# A minibinder for a Planctomycetales DUF2493 protein

The target was a DUF2493 domain-containing protein from Planctomycetales.

Target sequence: MKVLVCGSRGWTRKDLIFDQLQLLEGEVIVIHGAARGADTHAGEVAEELNFDVFACPADWKRYGRAAGIIRNRQMLDDYQPELVLAFVRNWGRSPGSRHTVDLALQRGLDVRVFDEAGPLEVEL

Starting minibinder sequence: SEFEDFLARLRPAMKAGGYSEQFIENILEERNKMSEAEFLLILKYVFENSGAEEALEIVRRVLEQ

Predicted structure:
């Protein structure tokens, strides 16, 4: 099973990421964008759970401020994950994470979004 | 086509927003790797975060159709 993790660069609740990743069964591959916060914590949790990890840094030189959202689309294309998990501190102030979630929903993927209080309902 | 007309209007608006020619080329080439709907969504988020208001308005008008 391939799962993409995204979210806020200020995300600190590693325990909430652990809670979601530990529920996944079978051989798990975690894909993340190599940013600080949610991405880095997802990689650490995946290692603790003995899951495979792919870190996908953004091309800031080529795309500048667009690099993160272009990298997130490339991850969806290249890895075709079955699940997207987004961990955001503030949904209304997380345009990169909202873009990735909107794109994943548009593709019909299973998408689950969380803030520090728990699951969020998002709609396309 | 309507999409080519959209791109023709978008390029000058991106220049007015302060984007370099190379950045404009790099971003617009991404349209060949996805659907028009996905590309418009990328443009919306890019321009919302950079203050390129004319470019953003062009994208928003197309998305509202």
């Amino acid at each position: 099973m391939k799962v993409l993790v995204c979210g806020s660069r200020g995300w600190t609740r590693k325990d909430l990421i652990f809670d979601q990743l530990q529920l996944l069964e079978g051989e798990v591959i975690v894909i993340h964008g190599a940013a600080r916060g949610a991405d880095t914590h997802a990689g650490e949790v995946a290692e603790e759970l003995n899951f495979d990890v792919f870190a996908c840094p953004a091309d800031w030189k080529r795309y500048g401020r667009a690099a993160g959202i272009i990298r997130n689309r490339q991850m969806l294309d290249d890895y075709q994950p079955e699940l997207v998990l987004a961990f955001v501190r503030n949904w209304g102030r997380s345009p990169g994470s909202r873009h990735t979630v909107d794109l994943a929903l548009q593709r019909g993927l299973d998408v689950r979004v969380f803030d520090e209080a728990g699951p969020l309902e998002v709609e396309l | 086509s309507e999409f080519e007309d959209f791109l023709a209007r978008l390029r000058p608006a991106m220049k007015a927003g302060g984007y370099s020619e190379q950045f404009i080329e790099n971003i617009l080439e991404e349209r060949n790797k996805m659907s028009e709907a996905e590309f418009l969504l990328i443009l919306k988020y890019v321009f919302e975060n950079s203050g390129a208001e004319e470019a953003l308005e062009i994208v928003r008008r197309v998305l509202e159709q």

Every structure and every shift in binding described here was predicted by computation, not measured.

## Helices 2 and 3 and the neighbouring loops

The first mutant carried F23W, in helix 2 of the binder, and ranked about level with the starting design. F23 had rested against target Y63. The tryptophan kept that contact and added a hydrogen bond to the backbone of Y63, which an indole NH can donate and a phenyl ring cannot. The extra bond brought no evident benefit, and the starting design remained the reference, the design on which the next mutant was built and against which it was judged.

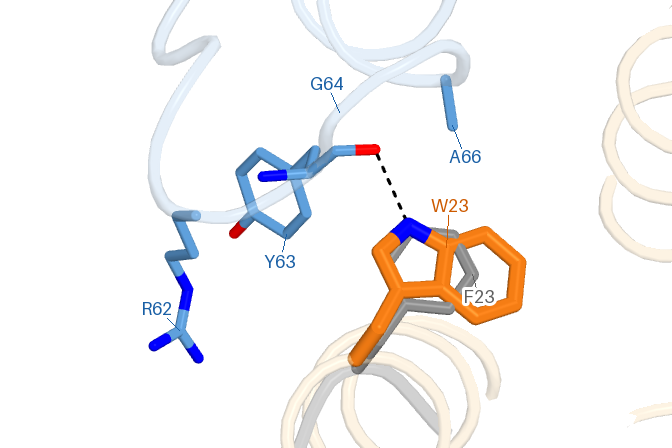
The F23W change beside target R62, Y63, G64 and A66, with the old side chain in gray, the new one in orange and the target's residues in blue. The close-ups each come from a single predicted structure, whose polar contacts are dashed; the text follows the consensus of the predictions, so the two can differ.

N26L in helix 2, combined with I42V in helix 3, was predicted to impair binding. Binder N26 had touched target R62 and hydrogen-bonded to its backbone, while binder I42 had lain against target I69 and H99. The mutant could not be placed reliably on the target, so its contacts were unknown. A leucine side chain cannot make the asparagine's hydrogen bond, and valine has less reach than isoleucine. Either loss might have mattered, and neither change was kept.

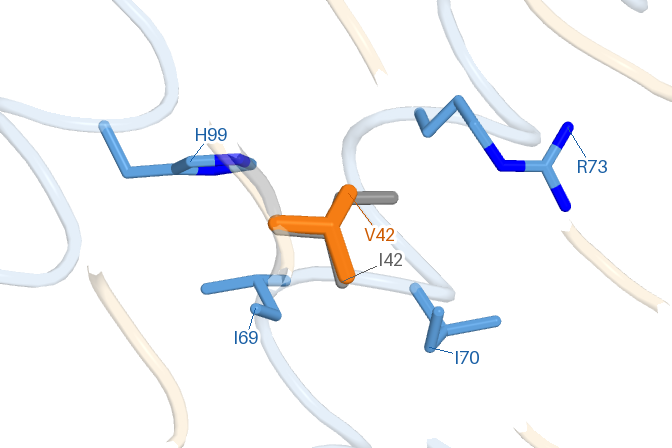
The I42V change with target I69, I70, R73 and H99.

A mutant with M34E, in the loop between helices 2 and 3, plus I42Y and Y45S in helix 3, ranked far worse. In the reference, M34 had leaned on target R73, I42 on target I69 and H99, and Y45 on target I69, P95 and H99. No dependable model of the new complex emerged. A bulky ring at 42 may have crowded the interface, or serine at 45 may have left a gap, but neither effect could be separated from that of the new charge at 34. The mutant was dropped.

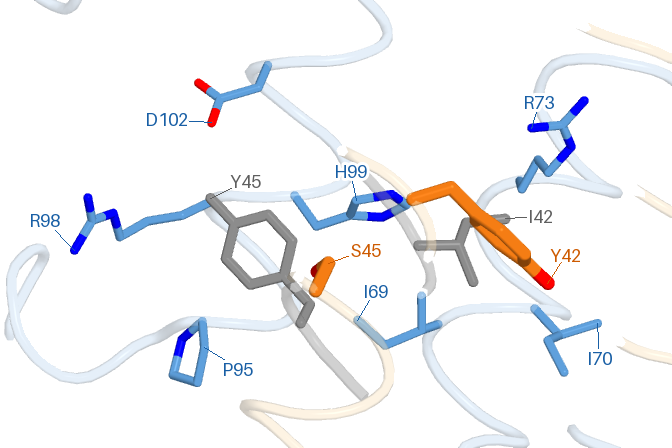
The Y45S and I42Y changes among target I69, I70, R73, P95, R98, H99 and D102.

Y19W, in the loop before helix 2, together with V46I in helix 3, was predicted to boost binding greatly. Y19 had made no steady contact, whereas W19 lay against target R65. V46 had reached only target A66, and isoleucine, larger by one carbon, also reached I69 and I70. Elsewhere, the backbone of binder G17 gained a hydrogen bond to target R65 as the backbone of binder N49 lost its own, and binder F23 picked up target R62 and G64. Fuller coverage of the nonpolar patch and a better-seated loop were both plausible causes. This double mutant became the reference.

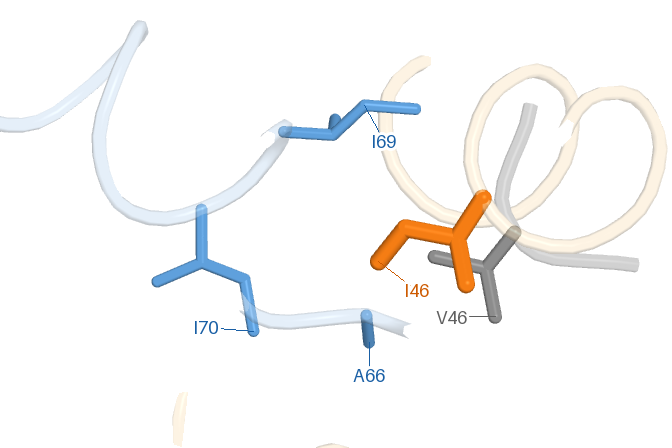
The V46I change facing target A66, I69 and I70.

## Around target residues 62 to 70

I46M alone was expected to give a much weaker binder. The isoleucine had covered target A66, I69 and I70, and with methionine the binder's placement became uncertain. Both residues are hydrophobic, which suggested that shape mattered here: a compact, branched side chain probably suited this patch better than a long, flexible one. I46 was retained.

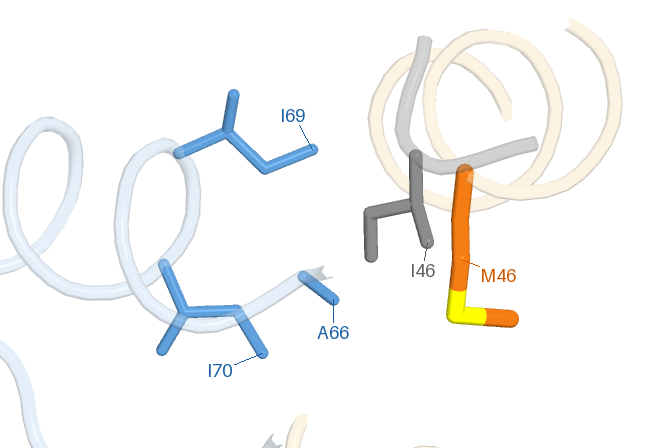
The I46M change next to target A66, I69 and I70.

Pairing W19F with the reversion I46V was predicted to diminish binding sharply. F19 did not hold the tryptophan's contact with target R65, and V46 withdrew from target I69 and I70 to touch only A66. The bond from binder G17 to target R65 disappeared, as did the contacts of binder F23 with target R62 and G64, although binder Y45 gained target G96. The mutant thus gave up the contacts that had arrived with W19 and I46, without showing which change cost more. It was set aside.

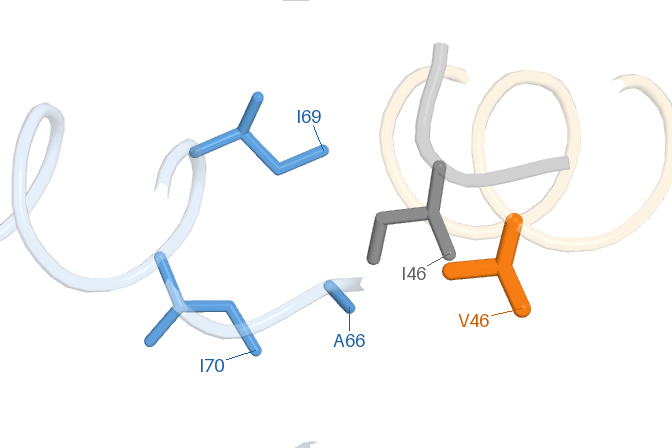
The I46V change with target A66, I69 and I70.

W19F by itself, with I46 left in place, ranked far worse than the reference. Again position 19 and binder G17 let go of target R65, and binder F23 lost target R62 and G64. A new hydrogen bond from binder N26 to target R62 and a contact between binder Y45 and target G96 did not compensate. The loop change was therefore enough for a large predicted loss. Phenylalanine may have lacked the reach or the polar ring group needed to hold the loop beside the arginine. W19 stayed.

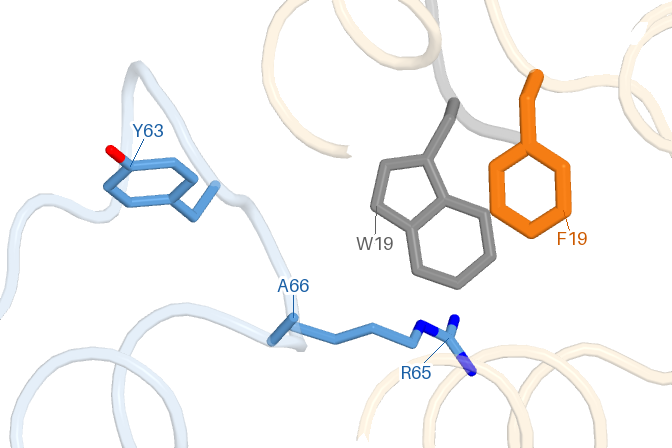
The W19F change near target Y63, R65 and A66.

The helix 2 change N26E made a far poorer predicted binder. Like the asparagine, the glutamate touched target R62 and Y63, but it exchanged the hydrogen bond to the R62 backbone for a salt bridge with that residue's side chain. Binder K33 also came close to the like-charged target R73, and binder N49 lost target I69. A charged glutamate cannot donate a hydrogen bond as an amide can, and pairing with a flexible arginine was probably a poor substitute for a bond to the main chain. The reference was unchanged.

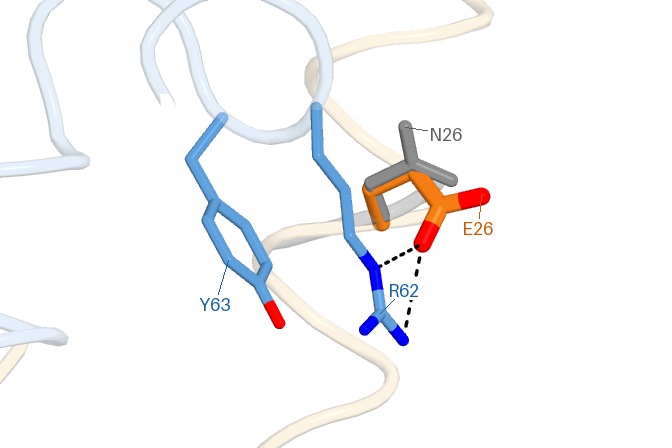
The N26E change beside target R62 and Y63.

The next mutant combined I27Y in helix 2 with I46Y and E48S in helix 3, and was predicted to impair binding severely. Binder I27 and I46 had both met target A66, with I46 extending to I69 and I70. Binder E48 had touched target P95 and formed a salt bridge with R98. The mutant gave no trustworthy bound arrangement. Two tyrosines may have been too much bulk around A66, and serine could not keep the salt bridge, but the blame could not be divided. None of these changes went forward.

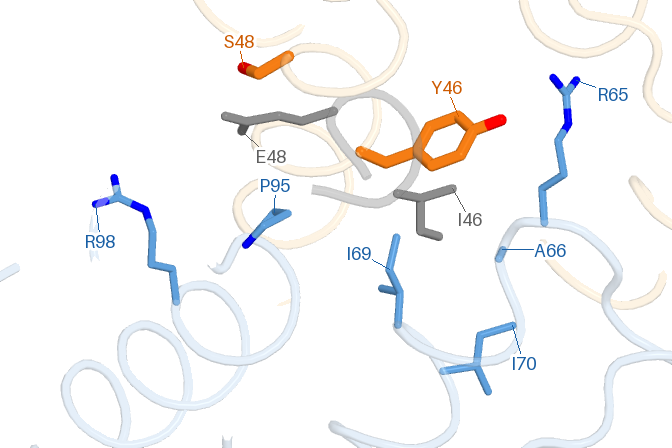
The I46Y and E48S changes with target R65, A66, I69, I70, P95 and R98.

N26L, now tried alone, was expected to give a much weaker binder and was discarded. Where N26 had sat against target R62 and Y63 and bonded to the R62 backbone, the leucine mutant had no well-defined position on the target. Leucine is close to asparagine in size but has no polar group. Taken with N26E, this pointed to the amide's hydrogen bond as the likely requirement at position 26.

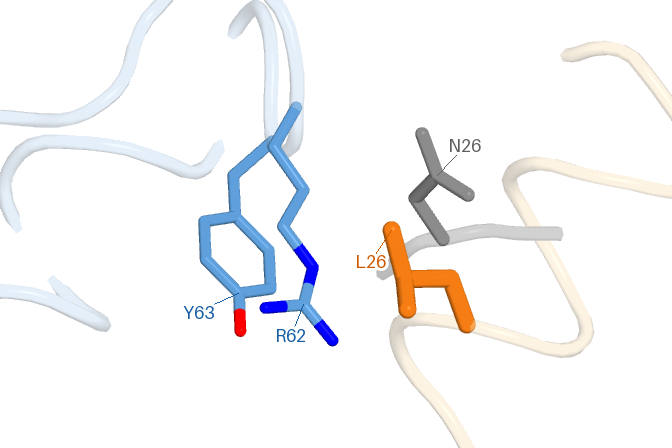
The N26L change alongside target R62 and Y63.

## Helix 3 beside target P95

N49D, in helix 3, was predicted to improve binding by a wide margin. The aspartate touched target I69 and P95 just as the asparagine had, so its direct contacts did not explain the result. Further along the helix, binder L41 gained target D102 and L103, while binder K33 drew near target R73, a pairing of like charges. The added negative charge may have suited this arginine-rich face of the target, though D49 formed no salt bridge. This mutant became the reference, now carrying Y19W, V46I and N49D.

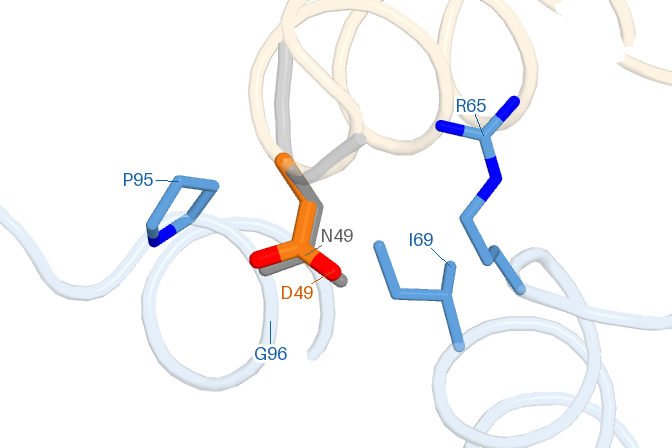
The N49D change among target R65, I69, P95 and G96.

## The surface from target Y63 to R73

I27V, in helix 2, left predicted binding essentially unchanged. I27 had rested on target A66, while the shorter valine only grazed Y63, A66 and I70. Binder W19 gained a contact with target A66 and may have made up the difference. The reference kept its isoleucine.

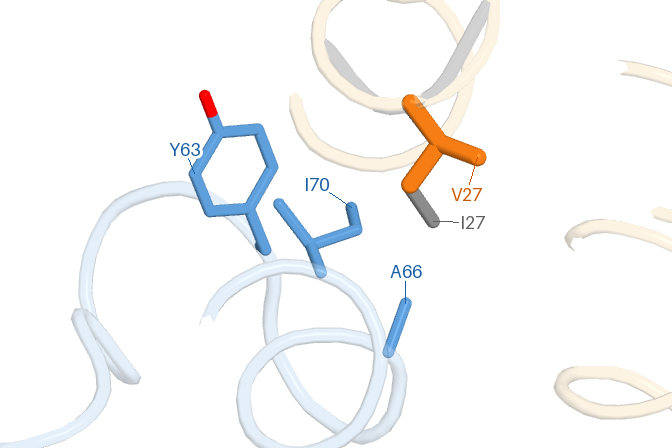
The I27V change with target Y63, A66 and I70.

E30Y, a turn further along helix 2, ranked worse. The glutamate had hydrogen-bonded to target Y63, lain against Y63 and I70, and formed a salt bridge with R73. Tyrosine kept only the I70 contact. Binder E38 took up a salt bridge with target R73, and binder K33 moved away from target R62 and R73, yet these adjustments did not offset the change. The site appeared to favor a carboxylate able to engage both Y63 and R73, and E30 was retained.

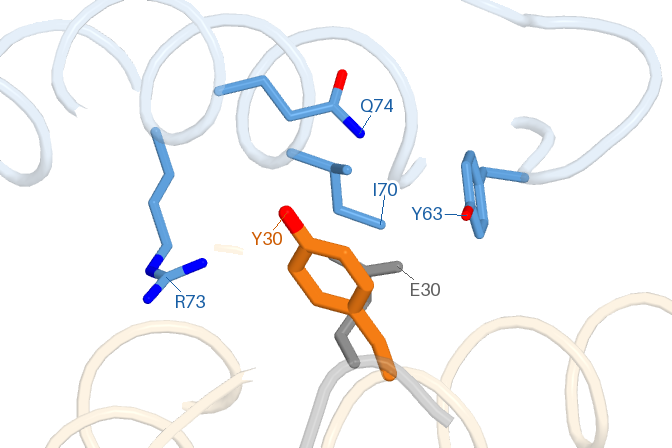
The E30Y change facing target Y63, I70, R73 and Q74.

A mutant with W19Y in the loop, F23I in helix 2 and I42Q in helix 3 was expected to be a stronger binder. Y19 held the contact with target R65, which it had not done in the starting design. I23 kept target Y63 but gave up R62 and G64. Q42 traded the isoleucine's contacts with target I69, I70, R73 and H99 for a hydrogen bond to R73, and binder K33 no longer sat close to that arginine. A polar partner and less repulsion at R73 might have outweighed the lost packing, although no single change could be credited. All three were carried into the new reference.

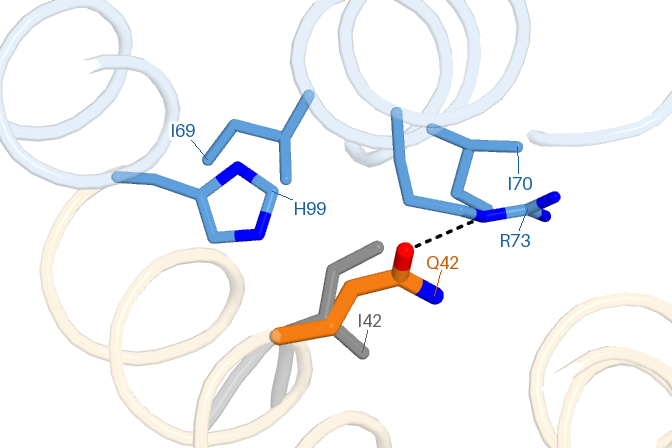
The I42Q change beside target I69, I70, R73 and H99.

## Target A66 and the helix from P95 to D102

I27Q in helix 2, together with Y45F in helix 3, was predicted to diminish binding. Q27 preserved the contact with target A66 and added a hydrogen bond to the backbone of target Y63. F45 still lay against target P95, R98, H99 and D102, but without the hydroxyl it lost the hydrogen bond to D102. That loss was a plausible cause, as was the cost of putting a polar amide beside the nonpolar A66. Neither change was adopted.

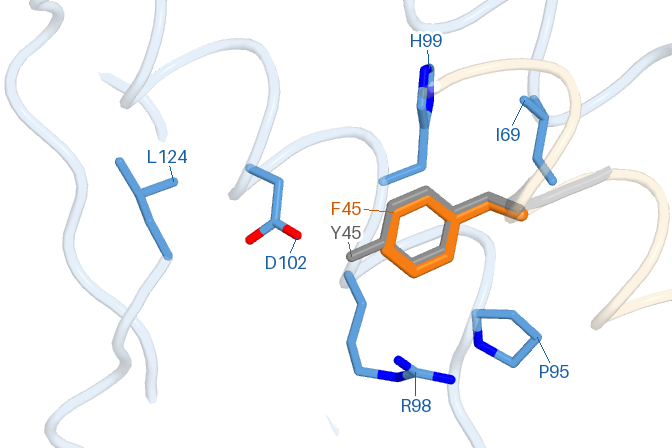
The Y45F change with target I69, P95, R98, H99, D102 and L124.

Y45Q on its own produced a far poorer predicted binder. The glutamine touched target I69, P95 and H99, but lost the tyrosine's contacts with R98 and D102, including the hydrogen bond. One turn away, binder L41 also came off target H99, D102 and L103. The tyrosine probably both covered this target helix and helped seat the neighbouring part of helix 3, and it stayed in the reference.

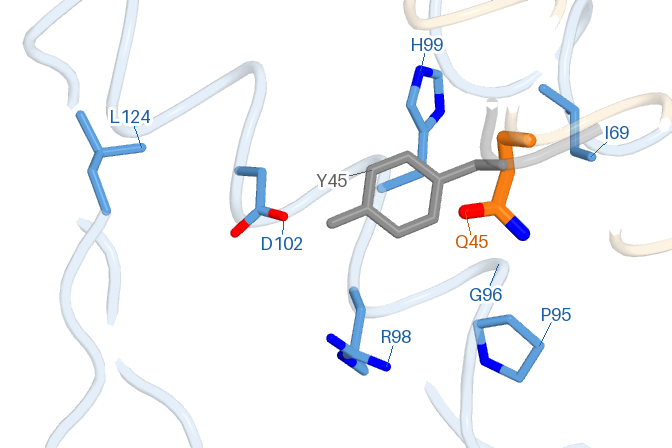
The Y45Q change among target I69, P95, G96, R98, H99, D102 and L124.

## The whole interface

The best design overall was the reference established by W19Y, F23I and I42Q. It ranked far better than the starting design, and its interface was modelled with confidence. Because position 19 had returned to tyrosine, it differed from the start only by F23I, I42Q, V46I and N49D.

Final minibinder sequence: SEFEDFLARLRPAMKAGGYSEQIIENILEERNKMSEAEFLLQLKYIFEDSGAEEALEIVRRVLEQ

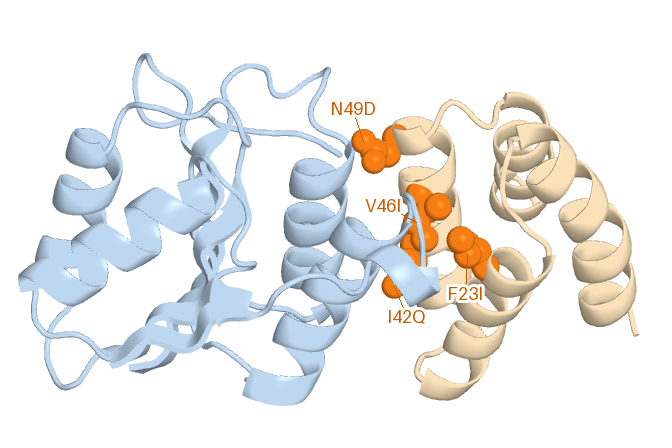
The whole final complex, with the target in pale blue, the binder in pale orange and the side chains that differ from the start as orange spheres.

On binder helix 2, the predictions favored a short amide at 26, bonded to the backbone of target R62, and a glutamate at 30, linking target Y63 and R73. Position 27 accepted isoleucine or valine near target A66, and position 23 accommodated several hydrophobic side chains against target Y63. In the preceding loop, tryptophan at 19 engaged target R65, while tyrosine did so only in the later background.

On helix 3, they favored isoleucine at 46 over target A66, I69 and I70, tyrosine at 45 along target P95, R98, H99 and D102, and aspartate at 49 beside target P95. Glutamine at 42 offered a hydrogen bond to target R73, though it was never tested alone. Binder E38 and E48 paired with target R107 and R98, respectively, and binder M34, L41 and S50 completed the interface, but their individual contributions were not established.

The predictions argued against leucine or glutamate at 26, phenylalanine at 19, tyrosine at 30, glutamine at 45 and methionine at 46. Tyrosine at 27, 42 or 46 was also suspect, although each appeared only alongside other changes. Overall, they favored a closely fitted nonpolar centre bordered by specific hydrogen bonds and acidic residues, provided that an added charge did not displace a bond to the target's backbone.